Designing a nanobody against an ArsR family regulator

The surface this nanobody starts on is largely one face of a helix, where isoleucines and a tyrosine lie among serine, histidine and positively charged lysines. It belongs to an ArsR family transcriptional regulator from Candidatus Lokiarchaeota archaeon.

Target: MDNLENITASFLKLLSDPLRLSIIGYLKDNPSSISQIQEDFNLSQSYVSHQLKKLVTAGLIEYVREGKNKIAHIKNENIHKLIGIIKSYVIHLEKQKIQNIANLEKQESIEDFGNFF

Starting nanobody: QVQLAETGGGLVQPGGARTLSCAASESISSFLIMGWYRQAPGKPRELVAEIWVDGITVYGDSLKGRFTISRDNAANTVNLQMNNLAPEDTALYYCNAVRERRGRVSDYWGQGTQVTVSS

Folding the sequences together gives this model.
Amino acid sequence: MDNLENITASFLKLLSDPLRLSIIGYLKDNPSSISQIQEDFNLSQSYVSHQLKKLVTAGLIEYVREGKNKIAHIKNENIHKLIGIIKSYVIHLEKQKIQNIANLEKQESIEDFGNFF
Amino acid sequence: QVQLAETGGGLVQPGGARTLSCAASESISSFLIMGWYRQAPGKPRELVAEIWVDGITVYGDSLKGRFTISRDNAANTVNLQMNNLAPEDTALYYCNAVRERRGRVSDYWGQGTQVTVSS
Repeated sequence: MDNLENITASFLKLLSDPLRLSIIGYLKDNPSSISQIQEDFNLSQSYVSHQLKKLVTAGLIEYVREGKNKIAHIKNENIHKLIGIIKSYVIHLEKQKIQNIANLEKQESIEDFGNFF
Repeated sequence: QVQLAETGGGLVQPGGARTLSCAASESISSFLIMGWYRQAPGKPRELVAEIWVDGITVYGDSLKGRFTISRDNAANTVNLQMNNLAPEDTALYYCNAVRERRGRVSDYWGQGTQVTVSS
């Protein structure tokens, strides 16, 4: 039996690749052929095709014929909202780490003053 | 280059209210996070409130319930409503915005607006 935790984990593994995240972000405003993505990312055609196949199989992108070319499009724009939320949370967590370090430094500085007095 | 401009600071009586506004030189929908920080003399800068790209809001620990952050897309501003102000709220209030593009993060700050609650 596939449970929701396993299905969710598999989806998250798809998104855990920086290149796939970058391609999804790129396609938001730039529906593109494999050749365009290959050129802009400076990657081999086989590697780009492999990454796009994973995204197609997961239902995140689709190909649309435009003239001679197949153009990759985001299938459902809600993926950008989801990734945006994740990135916002990551930035929030990083800012919390910076604030916590600053608070520890202030606490140590106060103790040093106390020791001098 | 993104510019952030804070307005709405000034002197306020204890128990009073004030709204701070942050105008951005670019669309506020282009940022992952916009928010307000404050720094009182002798204290580290601390988070007051932030609003994420999807509308989720986060508040500093002891500020929830008195302060409200909101987005006004028509005015292209992010606003901080502050109620029941106390002398402990006296600080320089900064607008902050974070943008991400293809993994590059840019962090923008305003010059700040002073809020002073009389003692």

All structures and binding effects here are computed predictions, not laboratory measurements. Numbering is sequential along each chain, not an antibody scheme. Every change is made to the current lead, initially the starting nanobody, in its binding loops (CDRs) unless noted.

Q: In the model, do histidine in place of Leu32, threonine in place of Ile33 and isoleucine in place of Asp54 tighten or loosen the complex?

A: They loosen it. The original CDR1 pair rests against the target's Lys87, Ser88 and Ile91, while Asp54 in CDR2 meets target Ile85. The variant cannot be placed reliably, so the cause is unclear.

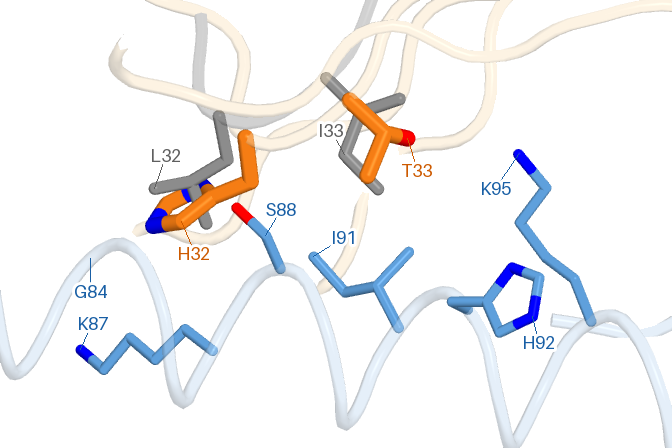
Changes at 32 and 33 near target Lys87, Ser88 and Ile91, with old side chains gray, new ones orange and target residues blue. In every panel, a dashed line is a polar contact in that particular model; some don't hold up in repeat predictions, and the text doesn't count them.

Q: Claim: with tyrosine in place of Glu100, predicted binding about equals the current lead's. True or false?

A: False; it is far worse. Glu100 in CDR3 forms a salt bridge with target Lys87. The variant's position is uncertain, but neutral tyrosine cannot supply that charge pairing.

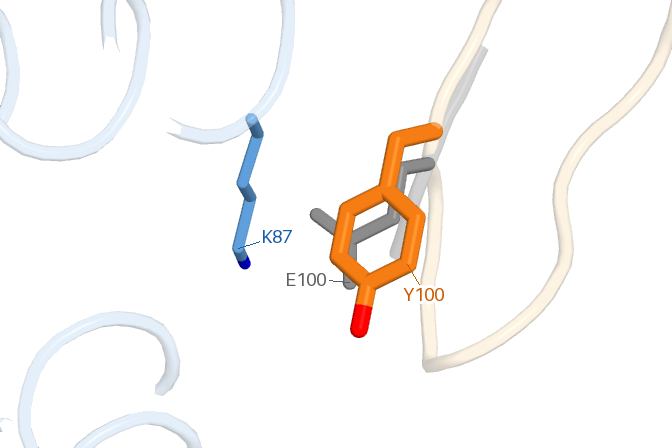
Tyrosine in place of Glu100, beside target Lys87.

Q: True or false: glutamine in place of Ile33, methionine in place of Trp52 and tyrosine in place of Ile56 strengthen predicted binding.

A: False; it gets much weaker, and no dependable arrangement emerges. Trp52 in CDR2 lies against target Ser88, Tyr89 and His92. Losing its ring may matter, though the other changes could contribute.

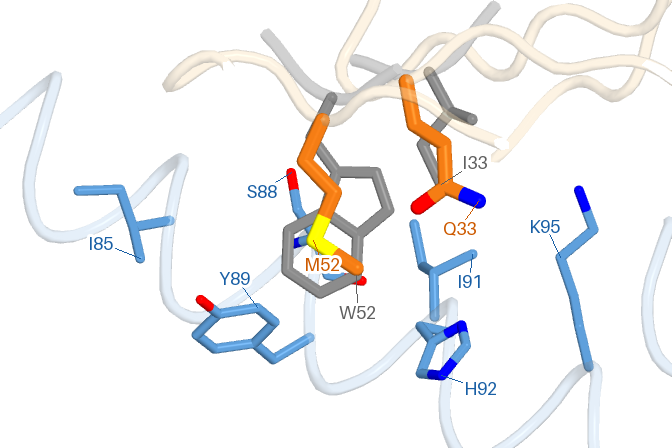
Changes at 33 and 52, near target Ser88, Tyr89, Ile91 and His92.

Q: Do leucine in place of Glu50 and serines in place of Val98 and Arg102 give better predicted affinity than the current lead has?

A: No, much poorer, with no trustworthy placement. Leucine cannot make Glu50's hydrogen bond to target His92, and serine offers target Ile91 less nonpolar surface than Val98. Arg102 has no steady partner to lose.

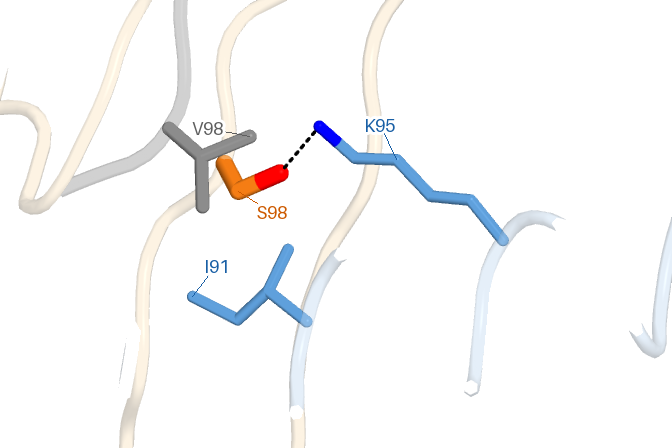
Serine in place of Val98, near target Ile91 and Lys95.

Q: Tell me if tyrosine in place of Glu50 compromises modelled binding.

A: Yes, severely. A bulky ring may not fit where this CDR2 glutamate meets target His92, though the structure is too uncertain to show it.

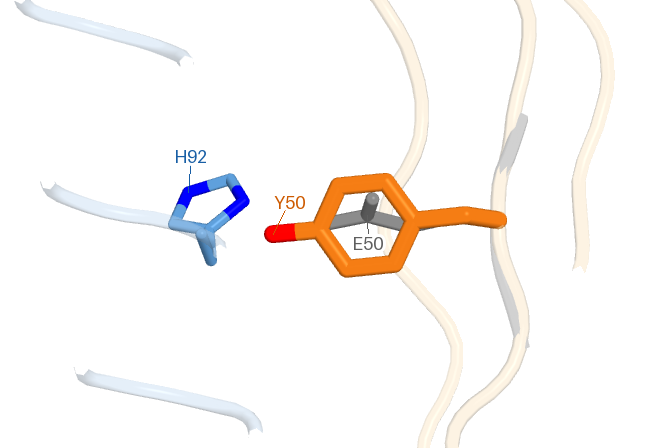
Tyrosine in place of Glu50, overlaid on the current lead's pose near target His92.

Q: Tell me plainly whether asparagine in place of Glu50 helps or harms predicted binding.

A: It harms it greatly, again leaving the placement unresolved. Asparagine is small and can hydrogen bond, so glutamate's charge or reach probably matters beyond simple fit.

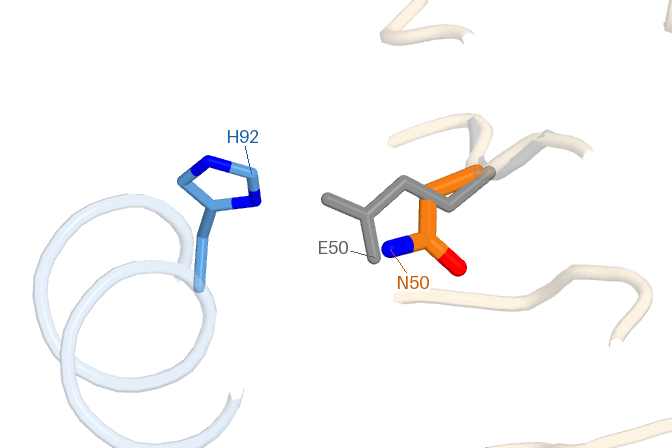
Asparagine in place of Glu50, overlaid on the current lead's pose near target His92.

Q: Does asparagine in place of Trp52 tighten or loosen the computed complex?

A: It loosens it sharply. The new contacts are unknown, but a small amide probably cannot cover target Ser88, Tyr89 and His92 as tryptophan does.

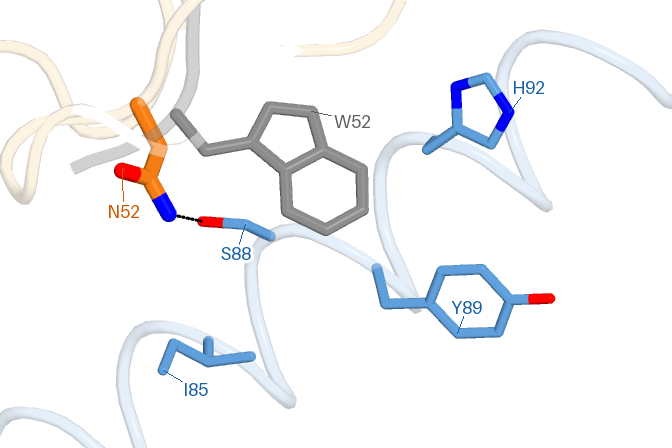
Asparagine in place of Trp52, near target Ser88, Tyr89 and His92.

Q: Claim: glutamine in place of Leu32, tryptophan in place of Ile33 and threonine in place of Val53 leave predicted binding about equal. True or false?

A: False; it is far worse. The nonpolar originals cover target Gly84, Lys87, Ser88 and Ile91. Added polarity or bulk may spoil that fit, though no reliable structure confirms this.

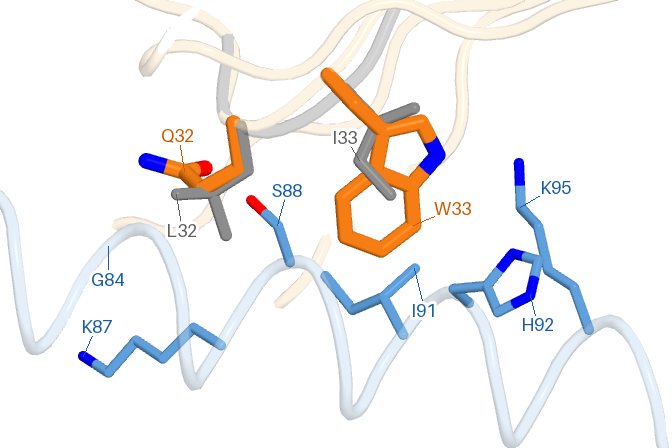
Changes at 32 and 33, overlaid on the current lead's pose near target Lys87, Ser88 and Ile91.

Q: True or false: aspartate in place of Ile33, tryptophan in place of Val98 and glutamine in place of Glu100 strengthen modelled binding.

A: False; it weakens greatly, and the binder's position is doubtful. Charge and bulk replace two nonpolar partners of target Ile91, while target Lys87 loses its countercharge. Any of these could be responsible.

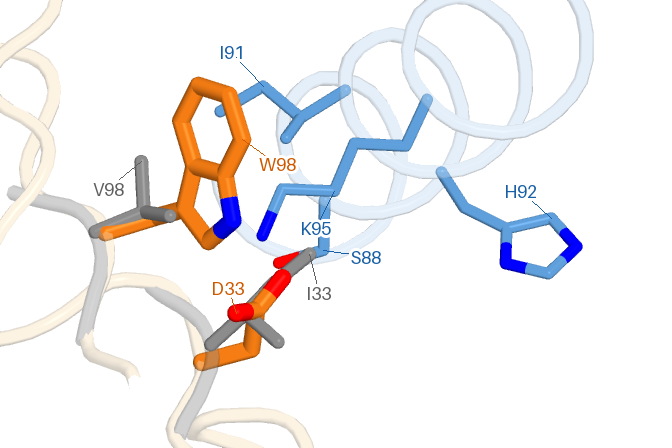
Changes at 33 and 98, overlaid on the current lead's pose near target Ser88 and Ile91.

Q: Does glutamate in place of Asp54 give better predicted affinity?

A: Yes, and this variant becomes the current lead. One carbon longer, glutamate keeps target Ile85 and reaches target Lys81. The binder's Val53 and Ile56 also settle against that isoleucine, apparently outweighing contacts lost by its Pro44 and Val58.

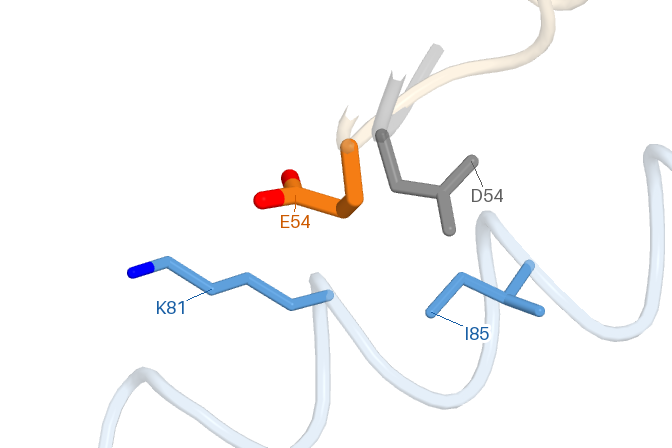
Glutamate in place of Asp54, near target Lys81 and Ile85.

Q: Tell me if proline in place of Val53, tyrosine in place of Arg102 and methionine in place of Asp107 compromise computed binding.

A: They don't; they strengthen it, and all are kept. In CDR3, Tyr102 meets target Gly25 and Tyr26, and Met107 meets target Phe113, where their charged predecessors made little contact. Pro53 keeps target Gly84 but leaves Ile85, and binder Leu32 loses its backbone hydrogen bond to target Ser88. The wider footprint plausibly outweighs such losses.

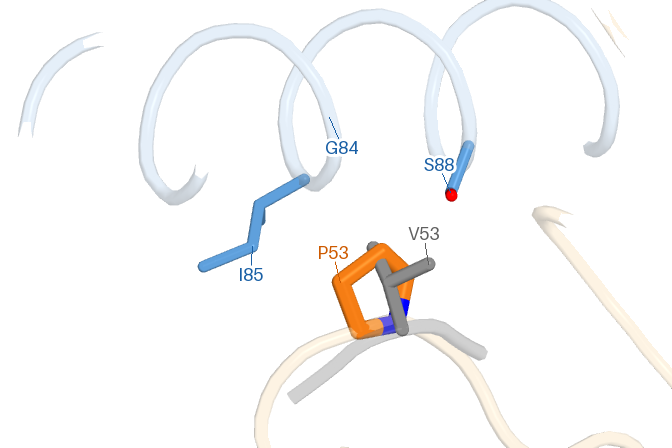
Proline in place of Val53, near target Gly84, Ile85 and Ser88.

Q: Tell me plainly whether serine in place of Ile56 helps or harms predicted binding.

A: It harms it. Small, polar serine gives up the hydrophobic contact with target Ile85. A new salt bridge from binder Glu54 to target Lys81 apparently does not compensate.

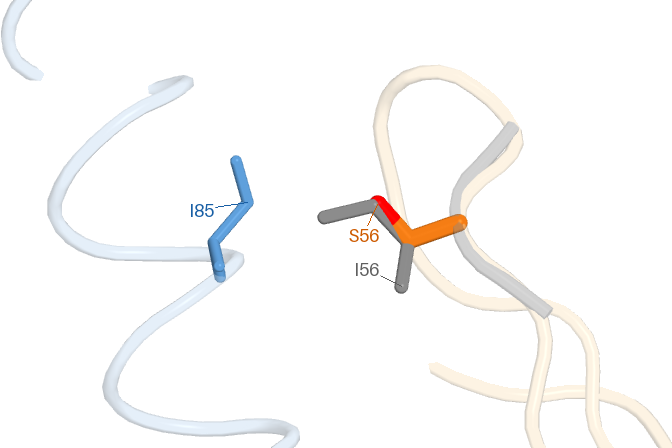
Serine in place of Ile56, beside target Ile85.

Q: Does serine in place of Asn96 tighten or loosen the modelled complex?

A: Neither; it is about unchanged, and Asn96 stays. In the current lead this CDR3 residue only grazes target Lys95, so serine's lack of contact probably costs little.

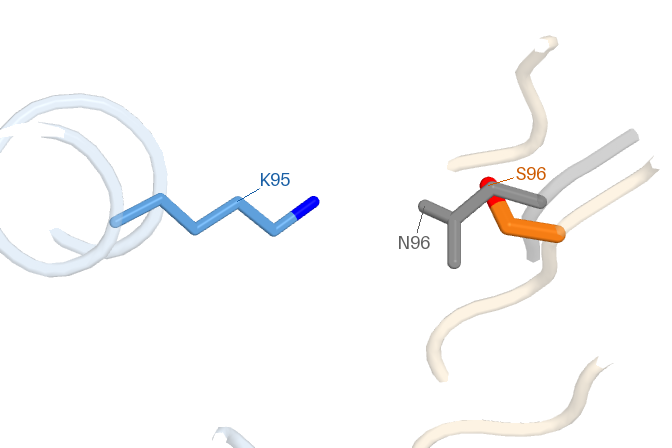
Serine in place of Asn96, near target Lys95.

Q: Claim: with leucine in place of Trp52, predicted binding about equals the current lead's. True or false?

A: False; it is far worse. Leucine retains target Ser88 but loses Tyr89 and His92. Together with the asparagine result, this suggests that the broad ring matters and hydrophobicity alone is insufficient.

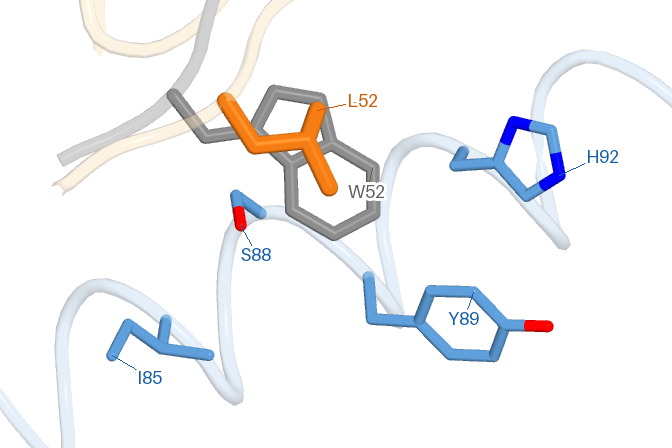
Leucine in place of Trp52, near target Ser88, Tyr89 and His92.

Q: True or false: aspartate in place of Gly55, isoleucine in place of Val98 and aspartate in place of Glu100 strengthen predicted binding.

A: True, and all three carry forward. The larger Ile98 rests against target Ile91, which valine by now only brushes, and Asp100 preserves the salt bridge to target Lys87. Binder Tyr102 gains packing and a backbone hydrogen bond with target Ser22, while Asp55 finds no steady partner. No single change can take the credit.

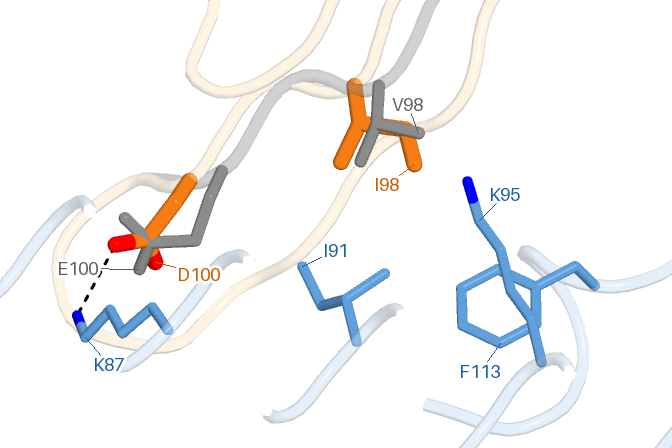
Changes at 98 and 100, near target Lys87 and Ile91.

Q: Does proline in place of Ile98 give better computed affinity?

A: No, far poorer. Proline touches target Ile91 and Lys95, but CDR1 loses contacts with target Gly84 and Ser88, and binder Tyr37 loses its hydrogen bond to that lysine. Proline's constrained backbone may disturb how the binder sits.

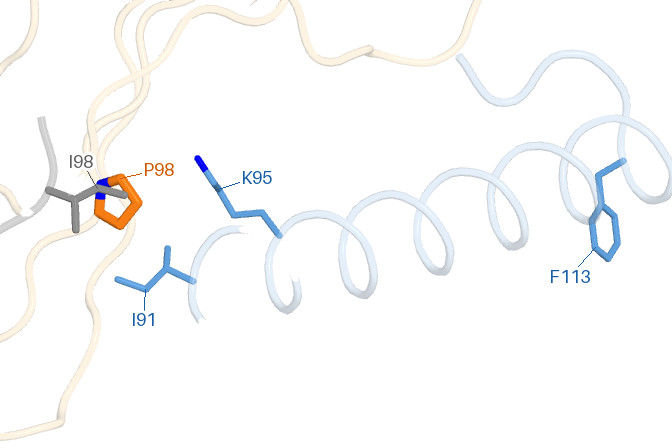
Proline in place of Ile98, near target Ile91 and Lys95.

Q: Tell me if valine in place of Ile33, alanine in place of Gly103 and leucine in place of Met107 compromise predicted binding.

A: Yes, they do. Shorter Val33 loses target Ile91, branched Leu107 loses target Phe113, and position 103 remains marginal. The binder also shifts, and its framework leaves target Ile110, so blame cannot be pinned on one change.

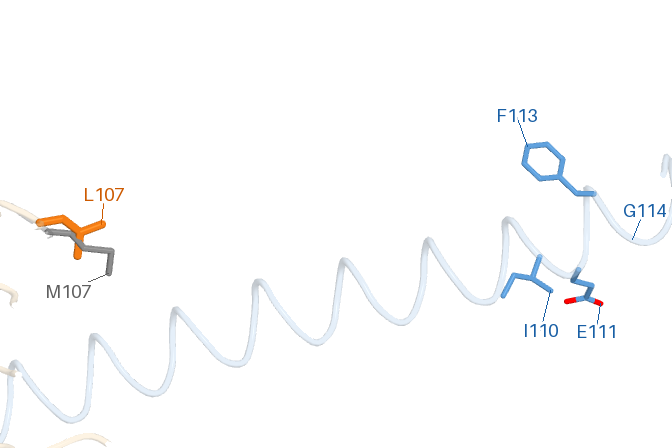
Leucine in place of Met107, near target Ile110 and Phe113.

The best design combines Pro53, Glu54, Asp55, Ile98, Asp100, Tyr102 and Met107, and is predicted to bind far better than the starting nanobody.

Final nanobody: QVQLAETGGGLVQPGGARTLSCAASESISSFLIMGWYRQAPGKPRELVAEIWPEDITVYGDSLKGRFTISRDNAANTVNLQMNNLAPEDTALYYCNAIRDRYGRVSMYWGQGTQVTVSS

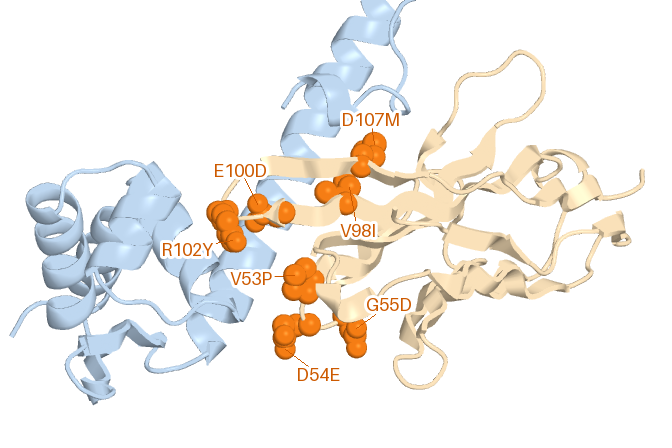
The final complex, with the target pale blue, the binder pale orange and side chains that differ from the start as orange spheres.

Against this target, the predictions favor a broad aromatic ring at binder position 52, covering target Ser88, Tyr89 and His92. Around it they favor isoleucines, at 33 and 98 for target Ile91 and at 56 for target Ile85. Acidic side chains suit the target's lysines: in the final design, binder Glu50 pairs with Lys95, binder Asp100 pairs with Lys87, and binder Glu54 reaches Lys81. Tyrosine at 102 and methionine at 107 appear to extend the grip to target Tyr26 and Phe113, though neither is tested alone.

The predictions disfavor shrinking Trp52, removing the negative charge at 50 or 100, putting a small polar residue at 56, and introducing proline at 98.